Designing a nanobody against a Jannaschia type VI secretion protein

The target was a type VI secretion system FHA domain-containing protein from Jannaschia, possibly just one domain of it. Its binding site combined a helical surface with a charged tail at the C-terminus.

Target sequence: MAAFCEGAGLEPSNYADTDAARLARMLGEAVRASVEEQMTHLRARAGFREQSRAHIDRTMLGLAGTNPLKTAHHPSKAIEAAFLRPVAGAATGAEALGGAARDLRLHHEALIAAIQPALGALIHDLAPEAIEAGTGKGLALGGGRRAKNWESFVERWDNKASRHDNGMLDAYFEELARFYGEAHKTDDVER

Starting nanobody sequence: QVQLVESGGGLVQAGGSLRLSCAASGSIFYINRMGWYRQAPGKERELVAAINVLGRATYADSVKGRFTISRDNAKNTVYLQMNSLKPEDTAVYYCNFELYIYSGDTFDAEDYWGKGTPVTVSS

Predicted starting complex, target first:
Amino acid sequence: MAAFCEGAGLEPSNYADTDAARLARMLGEAVRASVEEQMTHLRARAGFREQSRAHIDRTMLGLAGTNPLKTAHHPSKAIEAAFLRPVAGAATGAEALGGAARDLRLHHEALIAAIQPALGALIHDLAPEAIEAGTGKGLALGGGRRAKNWESFVERWDNKASRHDNGMLDAYFEELARFYGEAHKTDDVER
Amino acid sequence: QVQLVESGGGLVQAGGSLRLSCAASGSIFYINRMGWYRQAPGKERELVAAINVLGRATYADSVKGRFTISRDNAKNTVYLQMNSLKPEDTAVYYCNFELYIYSGDTFDAEDYWGKGTPVTVSS
Repeated sequence: MAAFCEGAGLEPSNYADTDAARLARMLGEAVRASVEEQMTHLRARAGFREQSRAHIDRTMLGLAGTNPLKTAHHPSKAIEAAFLRPVAGAATGAEALGGAARDLRLHHEALIAAIQPALGALIHDLAPEAIEAGTGKGLALGGGRRAKNWESFVERWDNKASRHDNGMLDAYFEELARFYGEAHKTDDVER
Repeated sequence: QVQLVESGGGLVQAGGSLRLSCAASGSIFYINRMGWYRQAPGKERELVAAINVLGRATYADSVKGRFTISRDNAKNTVYLQMNSLKPEDTAVYYCNFELYIYSGDTFDAEDYWGKGTPVTVSS
């Protein structure tokens, strides 16, 4: 009882009548629920990174391959490695859970940060003003200006869409992956 | 067009503090990175601190523990809190943003620089 309160930042004397066996069962259930949810989310993140071929800054990831929540195949194995039978060099306890949670938060933040610049990169040259700026001179040479604008739009659209099996959607995911990776980058001092 | 405006420089006694700020204005689509560089007379410009869009900061070894960089994305502003200043910190300080503008045929990051703000630390 005192050790749990110490680790949780609680005053032990306030909880002297707590049923320790009941508490231990509740903690085991809470840890398992947390580990299961974090591992499920980490697998979804890994799927996104593989499908999009996103590249991220690996300078902090020297510890990522040593977190049982990332390496274990089952929640029971992750709990065992993090709390019961730690592996040398691997994260344990609060470091294992806290590190995984922080990585998931950074993943979420990087996805949100990537949305706007990915859209900009995809569509910046499809705006009417961009098309007209590129084709305005053609009208003076006897070509129909509207027809030239449409031809330019089709060319730019096709250049983005035809390179991918799912057209423009894949083109957007390519840009999203680029800016997702860029959001993770940190500068070197020597840069 | 984009303009970066620094403020907060000046003369300060050794051991003192200054807070620099730099705000970007103009047709900005997205700011990827904000940073501070400095250049002392006769020396090359050096990175002091940089902060990415996620708020992760990098510092030169000479300022680590004394300087703190932060950014306010809503105001397109970067700050540098400089504590425990030394005469060796005397330089012109430049803000630098790596950012994207909505400008026609390309969508690439460009580096923009402020005009610089002098900081003098007297002994």

Every structure and outcome here was computed, and nothing was measured. Numbering is sequential along each chain and follows no antibody scheme.

The target's helices offered nonpolar surface at A110, A113, P117, G120, A121, F179 and A183, bordered by E109, H124 and E182. In the starting model, the binder covered this area with all three binding loops: F29 and Y30 from CDR1, V53 and L54 from CDR2, and Y100 and F107 from CDR3. Binder R33, A50, N52, R56 and T58 met the tail, which began at target K185.

The first variant, R56Q/N96F/D105Q, came out ahead of the starting design in the prediction. In CDR2, Q56 lay against target T186 as arginine had, while position 96 in CDR3 had no steady contact before or after. Further along CDR3, D105 had only grazed target H124 and R156, whereas Q105 formed backbone hydrogen bonds with H124 and A130. Those bonds may have helped, but no change was tested alone. All three were carried forward.

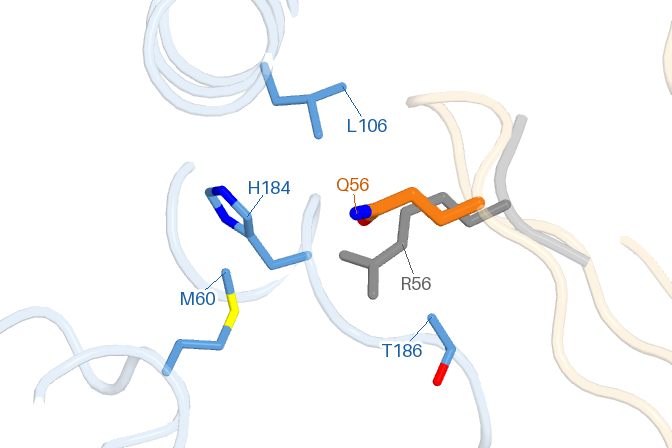
R56Q near target H184 and T186, with the old side chain gray, the new one orange and the target's residues blue. Here and below, any dashes link polar atoms that lie close in one sampled model; a bond that most other predictions lack is treated as absent in the text.

Y102R/Q105D/F107V, all in CDR3, fell far behind the best design so far. Binder Y102 and Q105 had both hydrogen-bonded with target H124, and F107 had rested on P117, G120, A121, H124 and F179. The variant could not be placed reliably, so its contacts were unknown. Disturbing three neighbors of H124 at once may have cost the loop its footing.

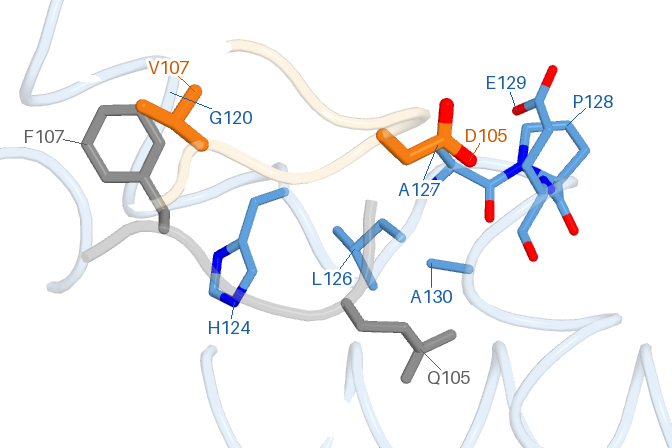
F107V and Q105D near target G120, H124 and A130, overlaid on the earlier design's pose.

With N32K/L54R/Y102A, the prediction put the binder far behind and gave no dependable pose. N32 in CDR1 had only brushed the target, but L54 had nestled among target E109, A110, A183 and H184. Arginine may have suited that partly nonpolar spot poorly despite the nearby glutamate, and alanine at 102 removed the ring that had lain on H124.

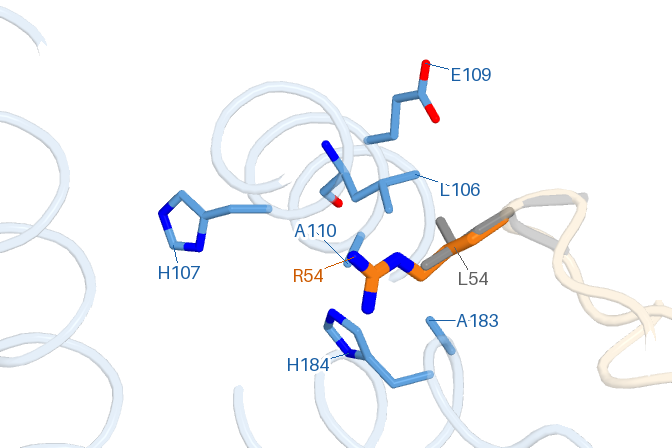
L54R near target E109, A110, A183 and H184, overlaid on the earlier design's pose.

F29M/V53S/F107I came out far behind. Binder F29 had covered target Q116 and G120, and V53 had touched A113 and A183. Removing two aromatic rings and making a nonpolar contact polar plausibly spoiled the fit to the helices, though the new model was too uncertain to show it.

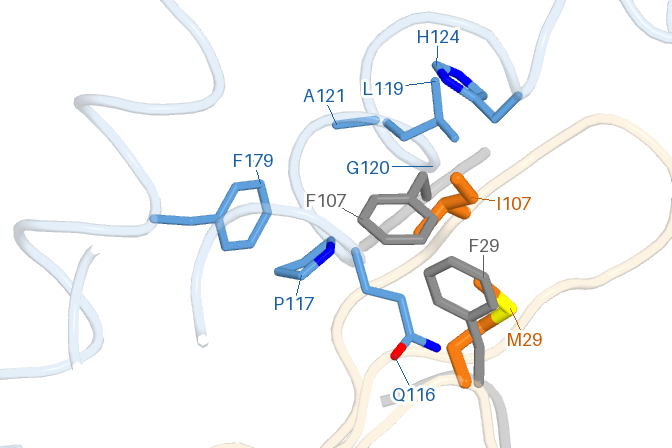
F107I and F29M near target Q116, P117, G120 and F179, overlaid on the earlier design's pose.

A50I, a single change in CDR2, moved ahead in the prediction. Alanine had by then no steady contact, while the larger isoleucine just reached target T186, D187 and V189. Binder N32 also gained a hydrogen bond to the backbone of target E182. The extra bulk may have filled space beside the tail, although such light contacts explained the gain only partly. This became the best design so far.

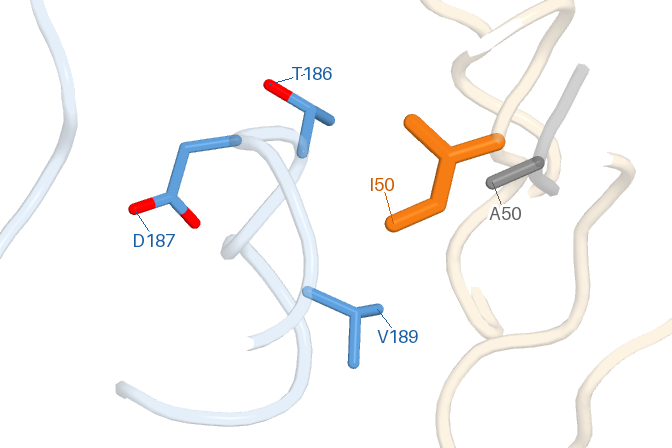
A50I beside target T186, D187 and V189.

N52Q, also in CDR2, landed far behind. Asparagine had hydrogen-bonded to the backbone of target A183 and H184 and leaned on T186, where helix gave way to tail. Glutamine carries the same amide one carbon further out, yet no trustworthy pose emerged. Backbone partners have little freedom to adjust, so side-chain length probably mattered here.

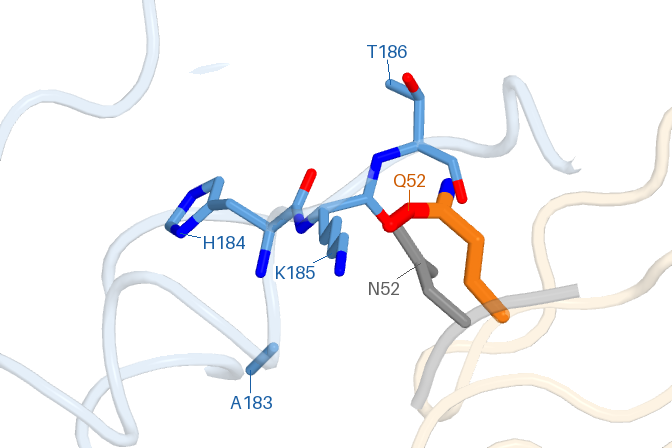
N52Q beside target A183, H184, K185 and T186.

The prediction for F29N/G104Y/T106H placed it far behind. Binder F29 lost the ring that had covered target Q116 and G120, while G104 and T106, CDR3 residues that had only skimmed H124, grew bulkier. Lost packing or crowding could have been responsible, and the unresolved pose could not distinguish them.

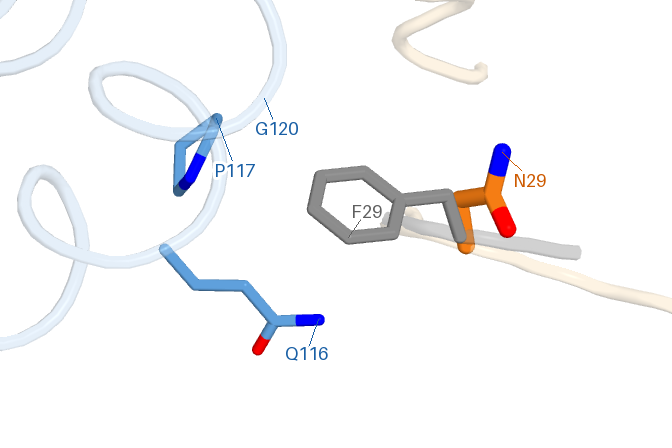
F29N near target Q116, P117 and G120, overlaid on the earlier design's pose.

R33K, in CDR1, came out far behind. Arginine had lain along target K185 and hydrogen-bonded to the backbone of D187. Lysine made a salt bridge with D187 instead, and binder L47 and F96 lost the contacts they had by then formed with target D188 and V189, respectively. Positive charge alone was evidently insufficient. Arginine's longer reach and broad hydrogen-bonding head may have held the tail in position for its neighbors.

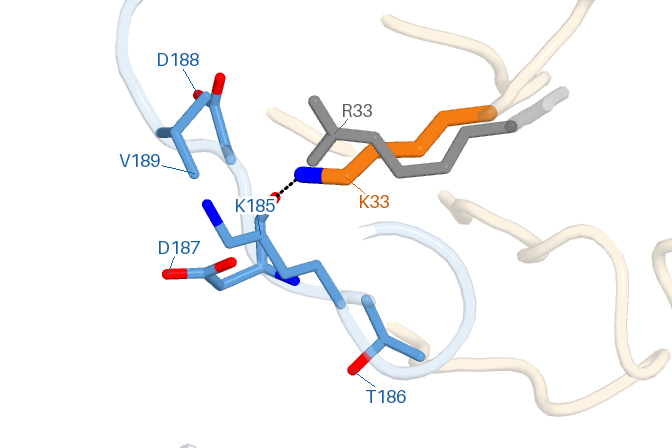
R33K beside target residues K185 through V189.

Y30I/Y100R/F107M trailed by a wide margin in the prediction. Binder Y30 had touched target P117 and hydrogen-bonded to the backbone of A113, while Y100 and F107 had both met F179. The variant's placement was uncertain, but removing three rings from this largely nonpolar surface and adding a charge offered a plausible explanation.

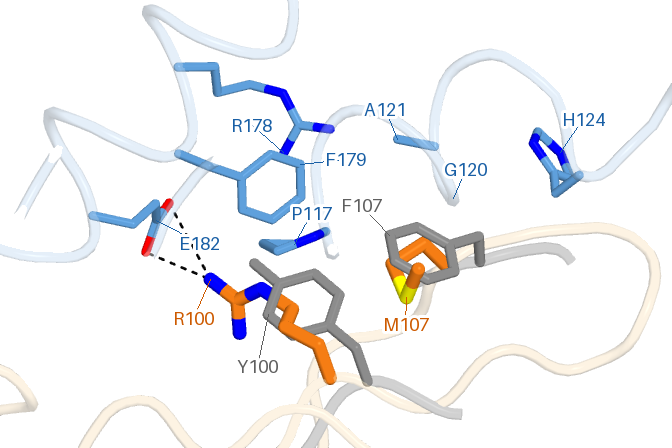
F107M and Y100R near target P117, H124, F179 and E182.

V53L/T58S/F107P finished far behind. Binder L53 kept target A113 but lost A183, and S58 merely grazed T186, whose backbone threonine had bonded. P107 gave up all of phenylalanine's packing and made a backbone hydrogen bond with target R178 instead. Binder F29 and Y30 lost their hydrogen bonds too, suggesting a wider shift, perhaps because proline constrained CDR3.

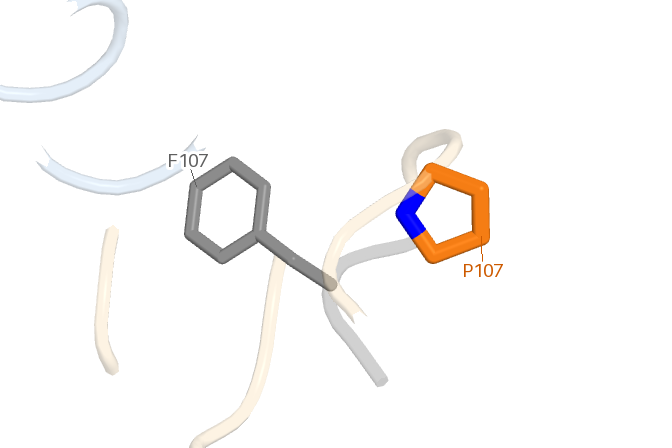
F107P with the old binder overlaid on the new pose, and no target residue near enough to draw.

R33E/Y102I/D111E left the binder far behind, with no credible pose. The first change put a negative charge where arginine had bonded to the target's acidic tail, making repulsion a reasonable guess. However, Y102 also lost the ring that had met target H124, and D111 in CDR3, which had brushed V189 and E190, was lengthened, so the blame could not be divided.

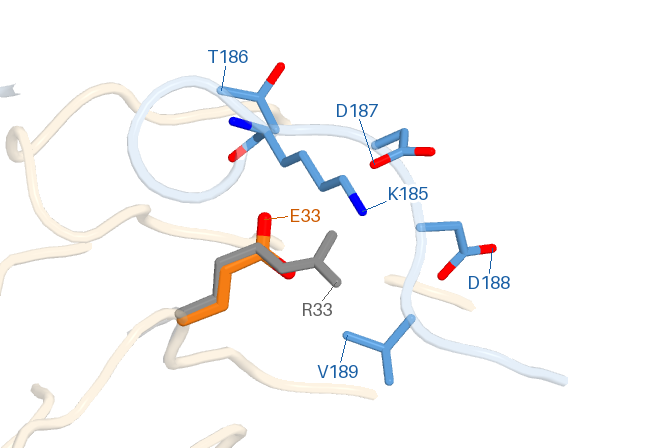
R33E near target K185, D187 and D188, overlaid on the earlier design's pose.

Y30L/L54G/F107M came out far behind in the prediction. All three original side chains had rested on the target's helices, and glycine left nothing to fill leucine's place between A110 and A183. Reduced packing was a likely cause, though the new contacts could not be read with confidence.

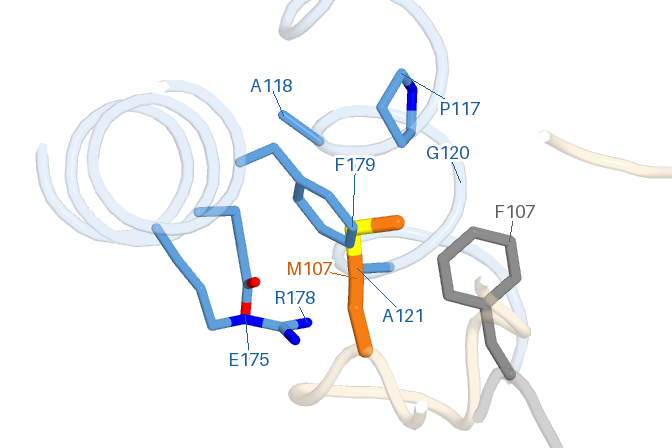
F107M near target P117, A121 and F179, overlaid on the earlier design's pose.

Y30K/I50L/L54F dropped far behind and yielded no convincing complex. Lysine replaced the ring on target P117 with a flexible, charged chain, leucine reshaped the light contact with the tail, and phenylalanine added bulk beside A110 and A183. Arginine, glycine and phenylalanine at 54 had each appeared in a losing variant, hinting at a preference for leucine's shape, although always alongside other changes.

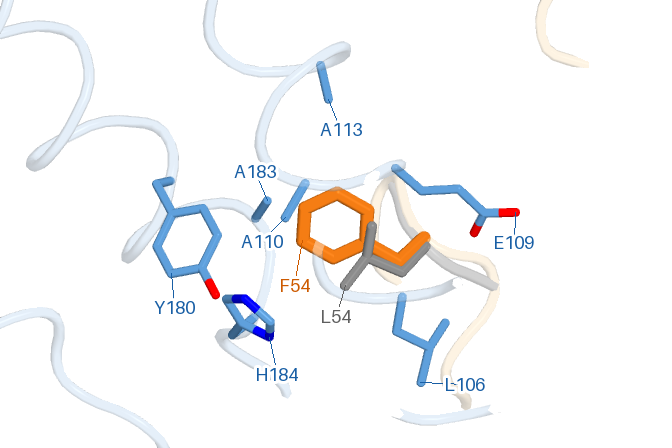
L54F near target L106, A110 and A183, overlaid on the earlier design's pose.

T58N/F107L/A109K came out ahead in the prediction. Binder N58 kept the hydrogen bond to the backbone of target T186 and added packing there. L107 covered less than phenylalanine had, retaining A121 and H124, but gained a backbone hydrogen bond to H124. Also in CDR3, where A109 had made no steady contact, K109 formed a salt bridge with target E182, despite lying near the positive K185.

Elsewhere, binder Y30 gained packing on target F179 and N32 on E182, while F29 lost its packing on Q116, and Y30 and V53 let go of A113. No single change could claim the gain, but position 107 clearly did not require a ring in this setting. All three changes joined the best design so far.

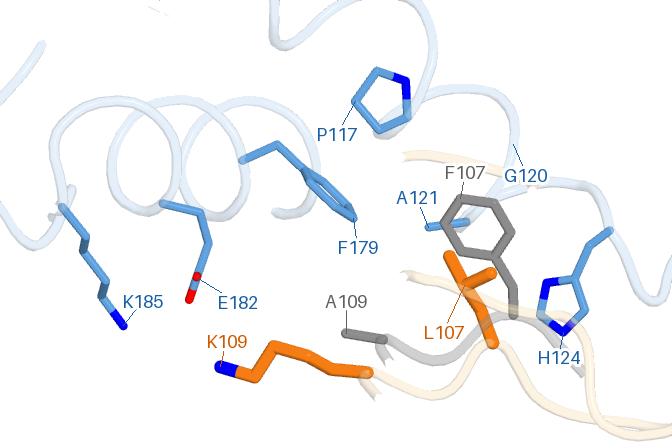
F107L and A109K near target A121, H124, E182 and K185.

N32H/Y100W/Y102G fell behind that design. Binder H32 rested on target F179 and E182 but lacked asparagine's hydrogen bond to the E182 backbone, and W100 met F179 as tyrosine had. G102 lost contact with target H124, and L107's backbone bond to that histidine also disappeared. These losses probably outweighed anything the new rings offered.

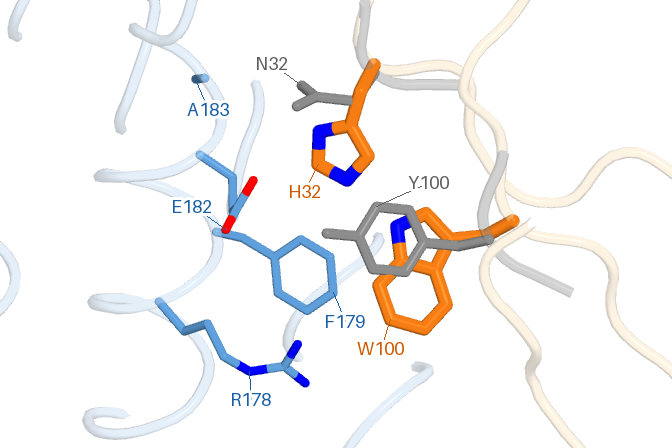
N32H and Y100W near target R178, F179, E182 and A183.

The best design overall carried A50I/R56Q/T58N/N96F/D105Q/F107L/A109K. It came out far ahead of the start in the prediction, with moderate confidence in its modelled interface.

Final nanobody sequence: QVQLVESGGGLVQAGGSLRLSCAASGSIFYINRMGWYRQAPGKERELVAIINVLGQANYADSVKGRFTISRDNAKNTVYLQMNSLKPEDTAVYYCFFELYIYSGQTLDKEDYWGKGTPVTVSS

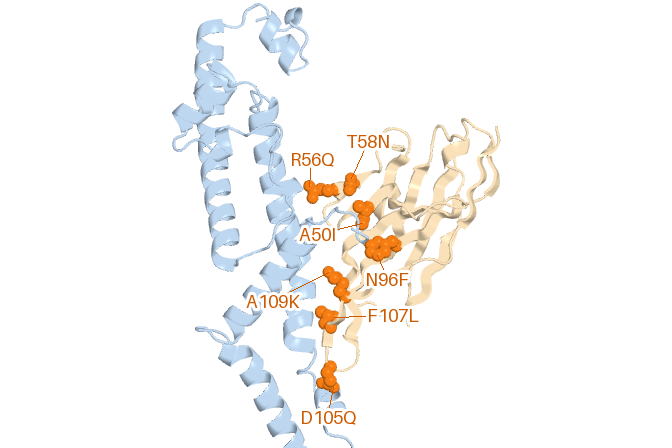
The whole final complex, with the target pale blue, the binder pale orange and the side chains that differ from the start as orange spheres.

The predictions favored a binder that held both the helices and the tail. On the helices, that meant aromatic side chains at binder positions 29, 30, 100 and 102, and aliphatic ones at 53, 54 and 107. Polar partners lined the edge, with binder N32 and K109 meeting target E182, and Q105 finally bonding to R156. Along the tail, binder I50 and N58 met target T186 and F96 met V189, while framework residues Y37, R45, L47 and W113 covered the stretch from D188 to E190.

The firmest lessons came from single changes: the predictions preferred arginine over lysine at 33, asparagine over glutamine at 52, and isoleucine over alanine at 50. They argued against even conservative swaps at 33 and 52, where the binder bonded to the target's backbone. More tentatively, they disfavored replacing L54, stripping several rings from the helical face, or giving up the contacts around target H124.